# Editing an antibody Fv against a Pseudomonas graminis DUF1652 protein

This site asks a binder to handle greasy and charged surfaces side by side. A helical face of the target, a DUF1652 domain-containing protein from Pseudomonas graminis, mixes leucines and valine with acidic and polar side chains, and strands lie alongside it. Covering the hydrophobic groups risks stripping water from their polar neighbours, which then need other partners.

Target sequence: MISTLELRHIIESSFLPQKCICTVNSVGTMTIQLMNPSTNQVDLTVPGIPISSLITMRAVADLVAQVREEHRLVLLSQRDSSSPLNSQG

Starting antibody Fv: VH: EVQLVESGGGVVQPGGSLRLSCVASGFIFSAYTMNWVRQAPGKGLEWVAFVTGVENKKYYAESVRGRFTISRDDSKNTVFLQMDSLRPEDTAIYYCAKEVVITRSGRSLPLLRHWGQGTLVTVSS VL: QSALTQPASVSGSPGQSITISCTGTTSDLGDGATVSWYQQHPGKAPKAIIFDNSKRLSGISNRFSGSKFGNTASLTISGLQAEDEADYYCAALTNSKRWLFGGGTKVTVL

The predicted pose of the binder on its target:
């Protein structure tokens, strides 16, 4: 059984050199954040991932692939010369 | 790769019931809002319902509210549409669609990113 | 139900540009709302091509461009080709948590 720390490390390492921060709350729900290297602001937040769904390396690979796809959509949304902020609040 | 496979369509008489299923793979199903969208023969797309991933909140088009129930079973990567009191105007191909929401500066940028191939429901007497 | 308004059909010759309009109410498409566009070939499922009014998805030709001004979104196909012959839908998620689709536009390449 992979520990929560090992799981976070595997996922965070999958995005290097992009900075990725995984946090897991007390009920076992993970949130993944990818940071913009130019602005040091959050590009993407993916909340609501139960770590119980990340039992196999196939599931982890699927998650990484989905986060990469969503990150591409964020980057596309930023290119129309709007503010360099990566989340709109 | 993301795949969505609908099933459960068929021919049913008015007033009857059907249950549609959509089995998902290639992503963490529990994290994403899932939608049903239908298309009557020769007509356009009409949104039917969605169920959110985290909070399991359910929303319906007015044309189906009170007759259709959307639900999900995250342990089976499956979203369902229970259709009761079916009418001839419910005849359509029913598509399952995965919603992606990109947040930028507090704005939500939603997208029906991935679609299944649909399942046909025919309501005729 | 309530829908976004699109022309029923638009046609053009190969190499020409065409534009498909998508109009909603202020409550449905006012400031802050974003439009996505979907292409559907006969007998196929819809495919997302544009989100956030103008952003092309991966693998979508740069001949497709989108814009939104006020309550009207537009999809333009330049350099029209035979494979562009399909139905096109705009859509938006409203503040009341409902997806609205346009009625669809059949594009014919002459």
């Amino acid at each position: 059984m992979i520990s929560t720390l090992e799981l976070r490390h595997i996922i965070e390492s999958s995005f290097l050199p992009q900075k990725c921060i995984c946090t897991v709350n007390s009920v076992g729900t993970m949130t993944i954040q990818l940071m913009n290297p130019s602005t040091n602001q959050v590009d993407l937040t993916v909340p609501g991932i139960p770590i119980s769904s990340l039992i196999t390396m196939r599931a982890v690979a699927d998650l990484v692939a989905q986060v990469r796809e969503e990150h591409r959509l964020v980057l596309l949304s930023q290119r129309d010369s709007s503010s360099p902020l990566n989340s709109q609040g | 790769e993301v795949q969505l496979v609908e099933s459960g369509g068929g021919v049913v008489q008015p007033g009857g019931s059907l249950r549609l299923s959509c089995v998902a793979s290639g992503f963490i199903f529990s994290a994403y809002t899932m939608n049903w969208v239908r298309q009557a023969p020769g007509k356009g797309l009409e949104w039917v319902a969605f169920v959110t991933g985290v909070e399991n909140k359910k929303y319906y088009a007015e044309s189906v509210r009170g007759r259709f129930t959307i639900s999900r079973d995250d342990s089976k990567n499956t979203v369902f549409l229970q259709m009761d009191s079916l009418r001839p105007e419910d005849t359509a191909i029913y598509y399952c669609a995965k919603e992606v929401v990109i947040t930028r500066s507090g704005r939500s940028l939603p997208l029906l990113r991935h679609w299944g191939q649909g399942t046909l429901v025919t309501v005729s007497s | 139900q309530s829908a976004l308004t699109q022309p029923a059909s638009v046609s053009g010759s190969p190499g020409q540009s065409i534009t498909i309009s998508c109009t909603g109410t202020t409550s449905d498409l006012g400031d802050g709302a974003t439009v996505s566009w979907y292409q559907q070939h006969p007998g196929k499922a819809p495919k997302a091509i544009i989100f956030d009014n103008s952003k092309r998805l991966s693998g979508i030709s740069n001949r497709f461009s989108g814009s939104k001004f006020g309550n009207t979104a537009s999809l333009t196909i330049s350099g029209l080709q035979a494979e562009d012959e399909a139905d096109y839908y705009c859509a938006a998620l409203t503040n009341s948590k409902r997806w609205l689709f346009g009625g669809g536009t059949k594009v014919t390449v002459l």

All structures and binding outcomes here come from computation, and none has been measured. Binder residues are marked HC (heavy chain) or LC (light chain), and unmarked residues belong to the target. Numbering is sequential along each chain and follows no antibody scheme. Each step edits the running best, which is initially the starting design.

Step 1. The edit is LC Asp52 to Ser, in CDR-L2, where the aspartate sits near the like charge of target Asp80. Predicted binding drops, and the starting design stays. Removing a repulsion might seem helpful, but the variant has no reliable pose, so the cause is unclear.

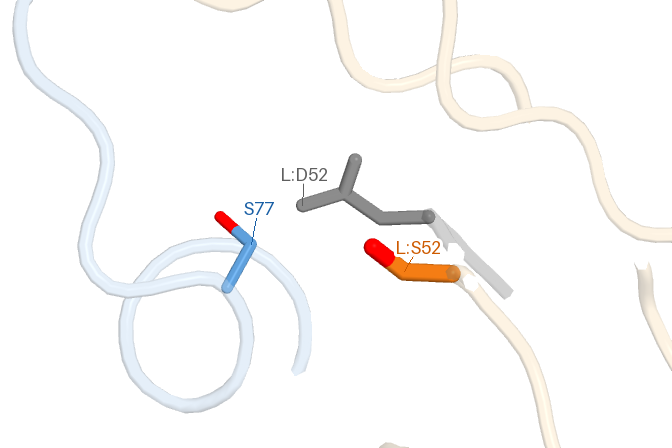
LC Asp52 to Ser beside target Ser77, with the old side chain gray, the new one orange and the target residue blue. The close-ups each come from a single predicted structure, whose polar contacts are dashed; only those that persist from model to model count as bonds in the text.

Step 2. Two edits come together: HC Ile102 to Gly in CDR-H3 and LC Ser58 to Gln in CDR-L2. The isoleucine packs against target Glu70, Leu73 and Val74, while the serine only grazes Arg72. The predicted outcome is a large improvement, and both edits are kept. The pose shifts: the backbones of HC Val101 and HC Gly102 now hydrogen-bond to Glu70, and HC Thr103 pairs backbone to backbone with Thr45. LC Gln58 still only grazes Arg72. Glycine plausibly lets the loop settle closer, although neither edit is tested alone.

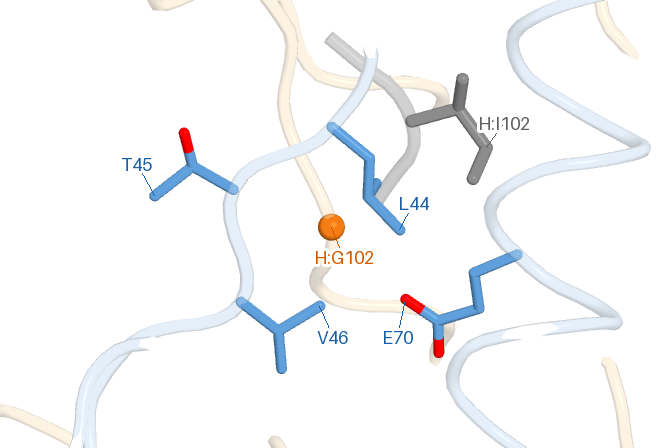
HC Ile102 to Gly near target Leu44, Thr45, Val46 and Glu70, with the old binder laid onto the new pose.

Step 3. HC Gly26 to Tyr, in CDR-H1, is paired with HC Thr103 to Asn. The glycine brushes target Asp62 and Gln66, and the threonine makes the backbone bond to Thr45. When these enter the running best, modelled binding declines, so neither stays. HC Tyr26 packs against Arg58 and Asp62, but HC Asn103 loses the Thr45 bond. The hydrogen bonds from HC Tyr32 to Glu70 and HC Lys98 to Gln66 also go. These losses may outweigh the new contacts, though blame cannot be assigned to one edit.

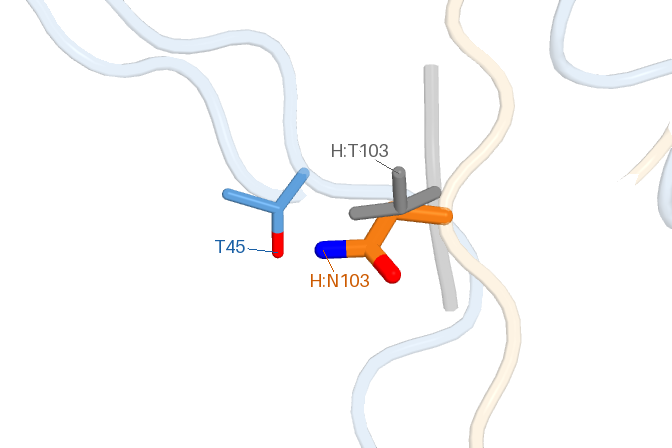
HC Thr103 to Asn beside target Thr45.

Step 4. The edits are LC Lys55 to Phe and LC Arg56 to Phe. The lysine lies against target Leu76 and forms a salt bridge with Asp80, and the arginine hydrogen-bonds to the backbone of Gln88. The variant is predicted to engage the target much less strongly than the running best and is discarded. No dependable pose emerges. Phenylalanine can make neither polar interaction, which is a likely reason.

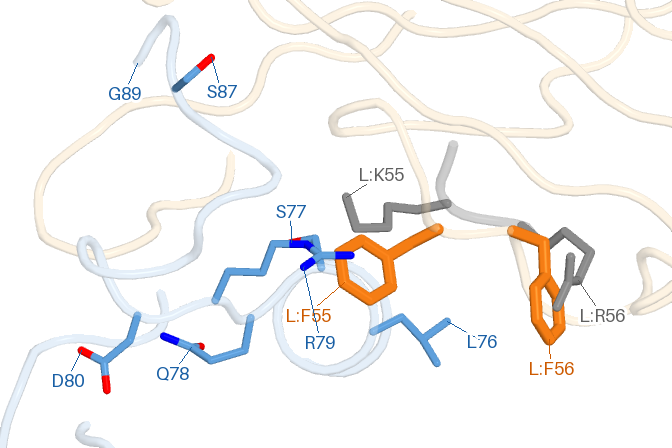
LC Lys55 to Phe and LC Arg56 to Phe with target Leu76, Ser77, Gln78, Arg79, Asp80, Ser87 and Gly89.

Step 5. HC Val100 to Leu changes a CDR-H3 residue that rests on target Glu70. In terms of predicted binding, this is an improvement, and it joins the running best. Leucine keeps that contact and also reaches Leu73, while LC Leu57 gains contact with Leu73 and LC Lys55 with Ser77. The longer side chain probably helps both chains close around the helix's hydrophobic patch.

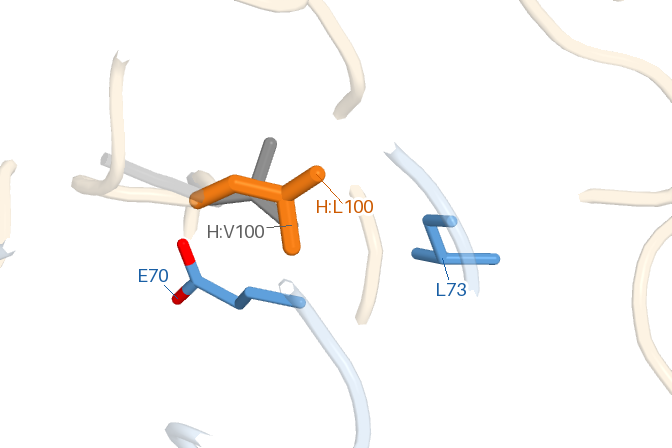
HC Val100 to Leu with target Glu70 and Leu73.

Step 6. Next is HC Val101 to Tyr, where the valine bonds to target Glu70 through its backbone. If you make this edit, computed binding goes down sharply, so valine stays. Tyrosine keeps the bond and adds packing against Val46 and Pro47. The contacts do not explain the decline, though a bulky ring may be hard to fit beside the strand.

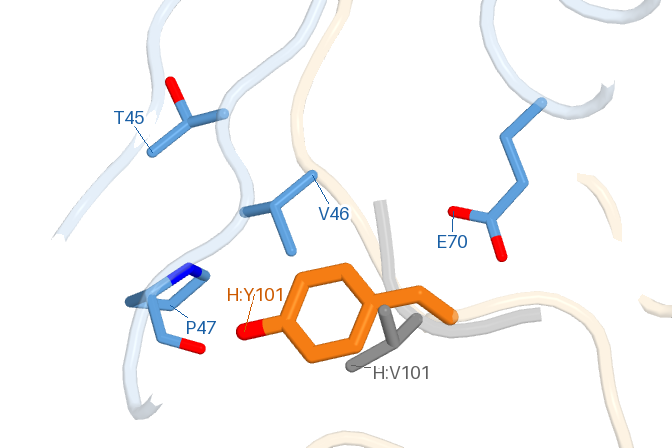
HC Val101 to Tyr with target Thr45, Val46, Pro47 and Glu70.

Step 7. HC Lys98 to Glu reverses the charge of a CDR-H3 residue that hydrogen-bonds to target Gln66. Predicted binding drops steeply, and the edit is rejected. The model finds no trustworthy pose. Glutamate probably suits this spot poorly because it removes a hydrogen-bond donor and brings negative charge near Glu70.

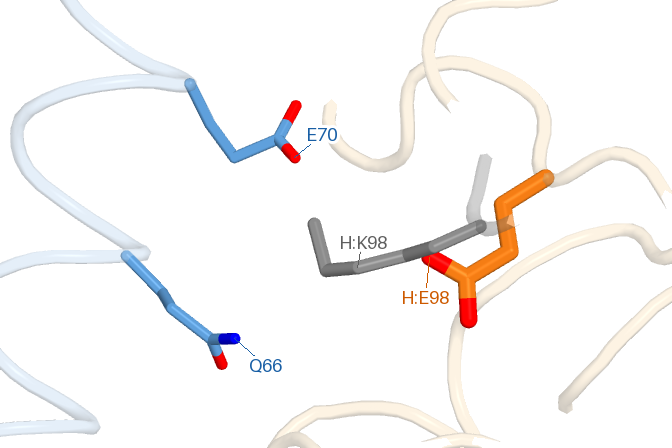
HC Lys98 to Glu with target Gln66 and Glu70.

Step 8. HC Thr103 to Gly alters the residue whose backbone pairs with target Thr45. The computed outcome is a large decline, and threonine is retained. Glycine makes only faint contact with Thr45. Both it and the earlier asparagine lose the backbone bond, suggesting that threonine's branched side chain, which favors extended conformations, holds the loop in shape for pairing.

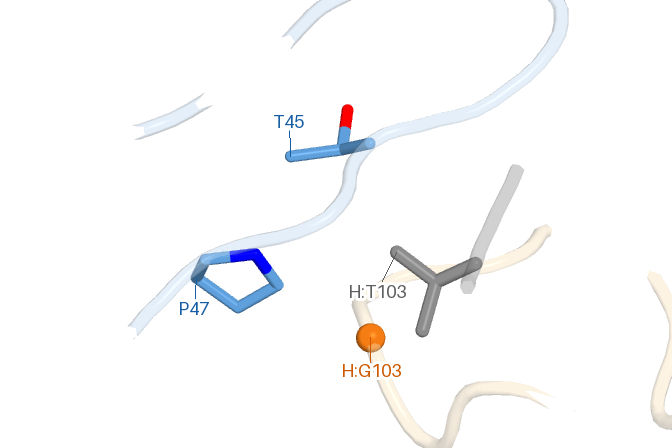
HC Thr103 to Gly with target Thr45 and Pro47.

Step 9. HC Leu100 to Ile swaps in an isomer where leucine packs against target Glu70 and Leu73. With this edit in the running best, modelled binding declines markedly, so leucine remains. Isoleucine touches the same residues, but LC Leu57 loses Leu73. Valine and isoleucine both branch next to the backbone, so leucine's more distant branch may be what fits here.

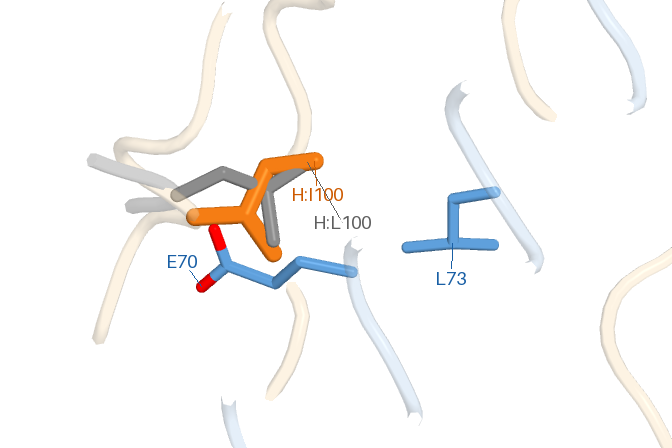
HC Leu100 to Ile with target Glu70 and Leu73.

Step 10. HC Val101 to Ala revisits a residue that meets target Glu70 through its backbone. This variant is predicted to engage the target more strongly than the running best and replaces it. The backbone bond survives, although HC Phe27 eases off Gln66 and HC Ile28 off Ala59. No new contact explains the gain, but the order of alanine, then valine, then tyrosine suggests that a small side chain fits best.

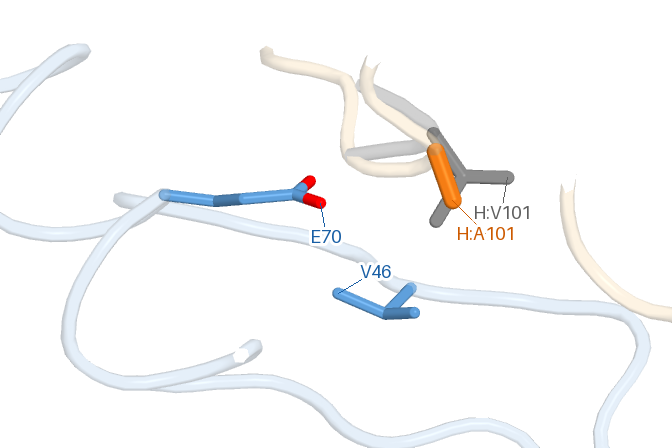
HC Val101 to Ala with target Val46 and Glu70.

Step 11. HC Tyr32 to Gln replaces a CDR-H1 residue that hydrogen-bonds to target Glu70. For predicted binding this is a step backward, and it is not kept. Glutamine only skims Gln66 and Glu70, and HC Lys98 loses its bond to Gln66, though the HC Ile28 backbone gains one. Tyrosine's rigid ring probably delivers a donor to Glu70 in a way that shorter, flexible glutamine cannot.

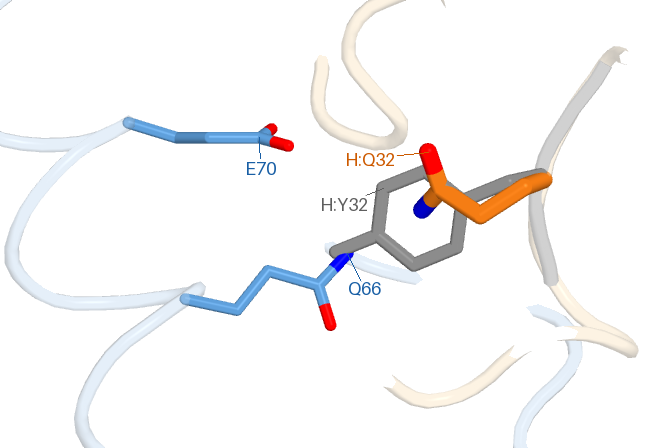
HC Tyr32 to Gln with target Gln66 and Glu70.

Step 12. HC Phe27 to Val comes with LC Phe51 to Pro. The first phenylalanine lightly touches target Asp62 and Gln66, and the second, a framework residue, packs against Leu73 and Leu76. Make both edits and expected binding goes far down, so both are dropped. The pose is too uncertain to read. Proline could remove hydrophobic cover and distort the backbone, but the HC edit may also contribute.

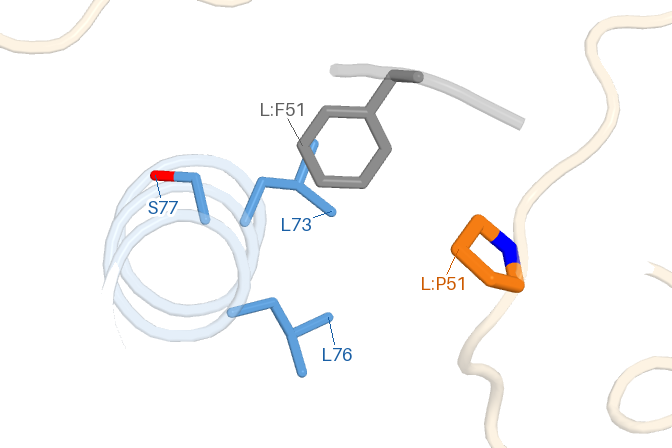
LC Phe51 to Pro with target Leu73, Leu76 and Ser77, the variant laid onto the earlier design's pose.

Step 13. The edits are HC Gly26 to Arg and HC Ser30 to Lys, both in CDR-H1. The glycine is in slight contact with target Asp62 and Gln66, and the serine rests on Pro50. Predicted binding rises, and both edits carry forward. HC Arg26 packs against Arg58 and Asp62 and forms a salt bridge with Asp62, while HC Lys30 stays on Pro50. The bridge may outweigh repulsion from Arg58, but the gain belongs to the pair.

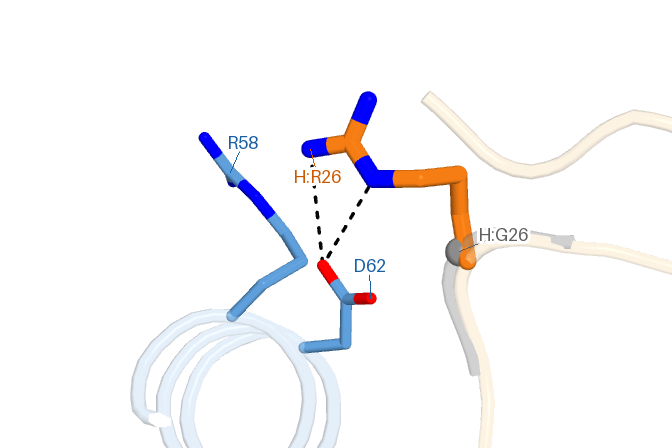
HC Gly26 to Arg with target Arg58 and Asp62.

Step 14. HC Tyr32 to Val accompanies LC Leu57 to Phe. The tyrosine bonds to target Glu70, and the leucine packs against Leu73. The modelled outcome is a decline, leaving the running best unchanged. LC Phe57 still covers Leu73, but HC Val32 cannot bond to Glu70, and HC Lys98 again loses its Gln66 bond. The resemblance to step 11 points to the missing tyrosine without clearing the LC edit.

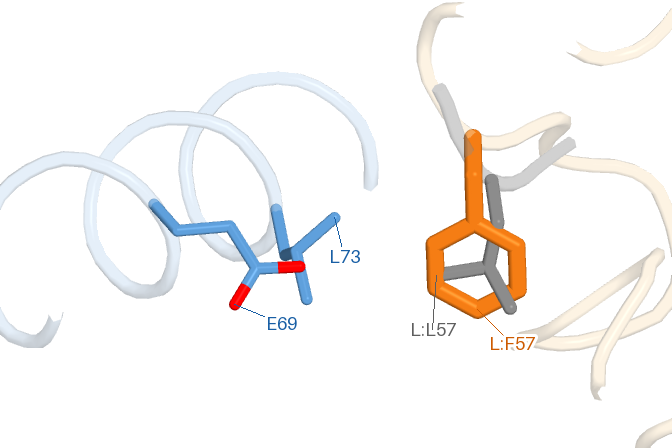
LC Leu57 to Phe with target Glu69 and Leu73.

Step 15. HC Pro110 to His changes a CDR-H3 residue with no consistent target contact. When it is introduced, predicted binding declines greatly, so proline stays. Histidine has no lasting contact either, so the interface offers no explanation. Proline's restricted backbone may help organize the loop.

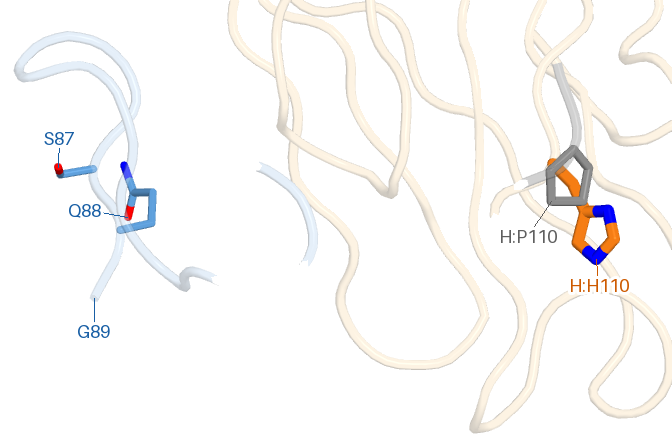
HC Pro110 to His with target Ser87, Gln88 and Gly89.

Step 16. HC Phe27 to Leu is combined with LC Phe51 to Tyr. The HC ring grazes target Asp62 and Gln66, and the LC ring covers Leu73 and Leu76. The variant is computed to engage the target far less strongly than the running best and is set aside. HC Leu27 packs against Gln66, and LC Tyr51 adds a hydrogen bond to the Leu73 backbone but leaves Leu76. The bonds from HC Tyr32 to Glu70 and HC Lys98 to Gln66 disappear. Either edit could be disturbing the fit.

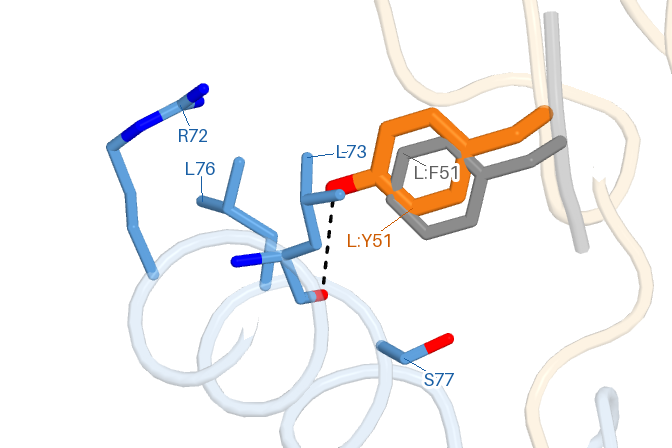
LC Phe51 to Tyr with target Arg72, Leu73, Leu76 and Ser77.

Step 17. HC Arg113 to Val replaces the CDR-H3 residue that forms a salt bridge with target Glu69. In predicted binding, this is a large step backward, and arginine is kept. Valine hardly reaches Glu69, and both HC Leu109 and LC Leu57 come off Leu73. The salt bridge probably also steadies the neighbouring hydrophobic packing.

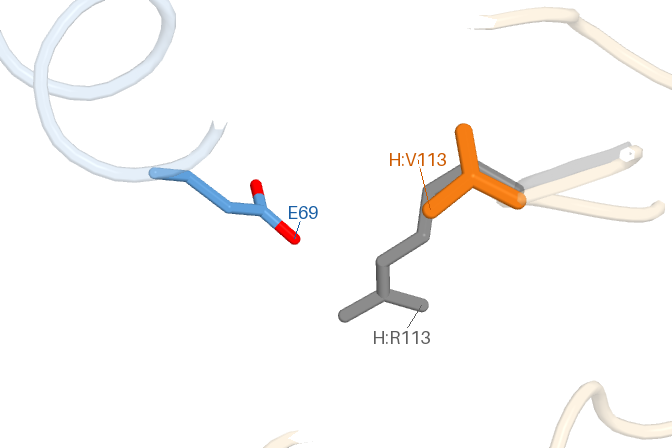
HC Arg113 to Val beside target Glu69.

The best design overall comes from step 13. It carries HC Arg26, HC Lys30, HC Leu100, HC Ala101, HC Gly102 and LC Gln58. Its interface is confidently modelled, and its predicted binding is far better than that of the starting design.

Final Fv: VH: EVQLVESGGGVVQPGGSLRLSCVASRFIFKAYTMNWVRQAPGKGLEWVAFVTGVENKKYYAESVRGRFTISRDDSKNTVFLQMDSLRPEDTAIYYCAKELAGTRSGRSLPLLRHWGQGTLVTVSS VL: QSALTQPASVSGSPGQSITISCTGTTSDLGDGATVSWYQQHPGKAPKAIIFDNSKRLQGISNRFSGSKFGNTASLTISGLQAEDEADYYCAALTNSKRWLFGGGTKVTVL

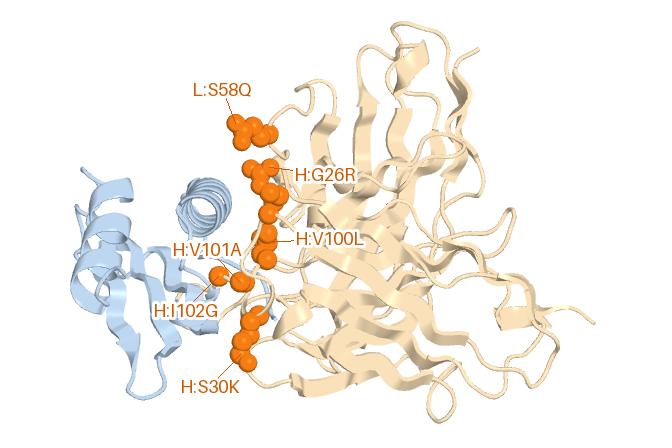
The whole final complex, with the target pale blue, the binder pale orange and the side chains that differ from the start as orange spheres.

The predictions favor a binder that surrounds target Glu70 with hydrogen-bond donors: the hydroxyl of HC Tyr32 and the backbones of small residues at HC 101 and 102. Threonine at HC 103 supports pairing with Thr45, and proline is preferred at HC 110. Around Leu73 and Leu76, they favor closely fitted hydrophobic groups, especially leucine at HC 100, together with HC Leu109, LC Phe51 and LC Leu57.

Long basic side chains suit the polar borders, with HC Lys98 at Gln66, HC Arg113 at Glu69 and, less certainly, HC Arg26 at Asp62. The models also favor keeping LC Asp52, which bonds to Ser77 in the final design, and the pair LC Lys55 and LC Arg56. They argue against bulk at HC 101, branching next to the backbone at HC 100, negative charge at HC 98, and new contacts gained at the expense of the bonds to Glu70, Gln66 and Thr45.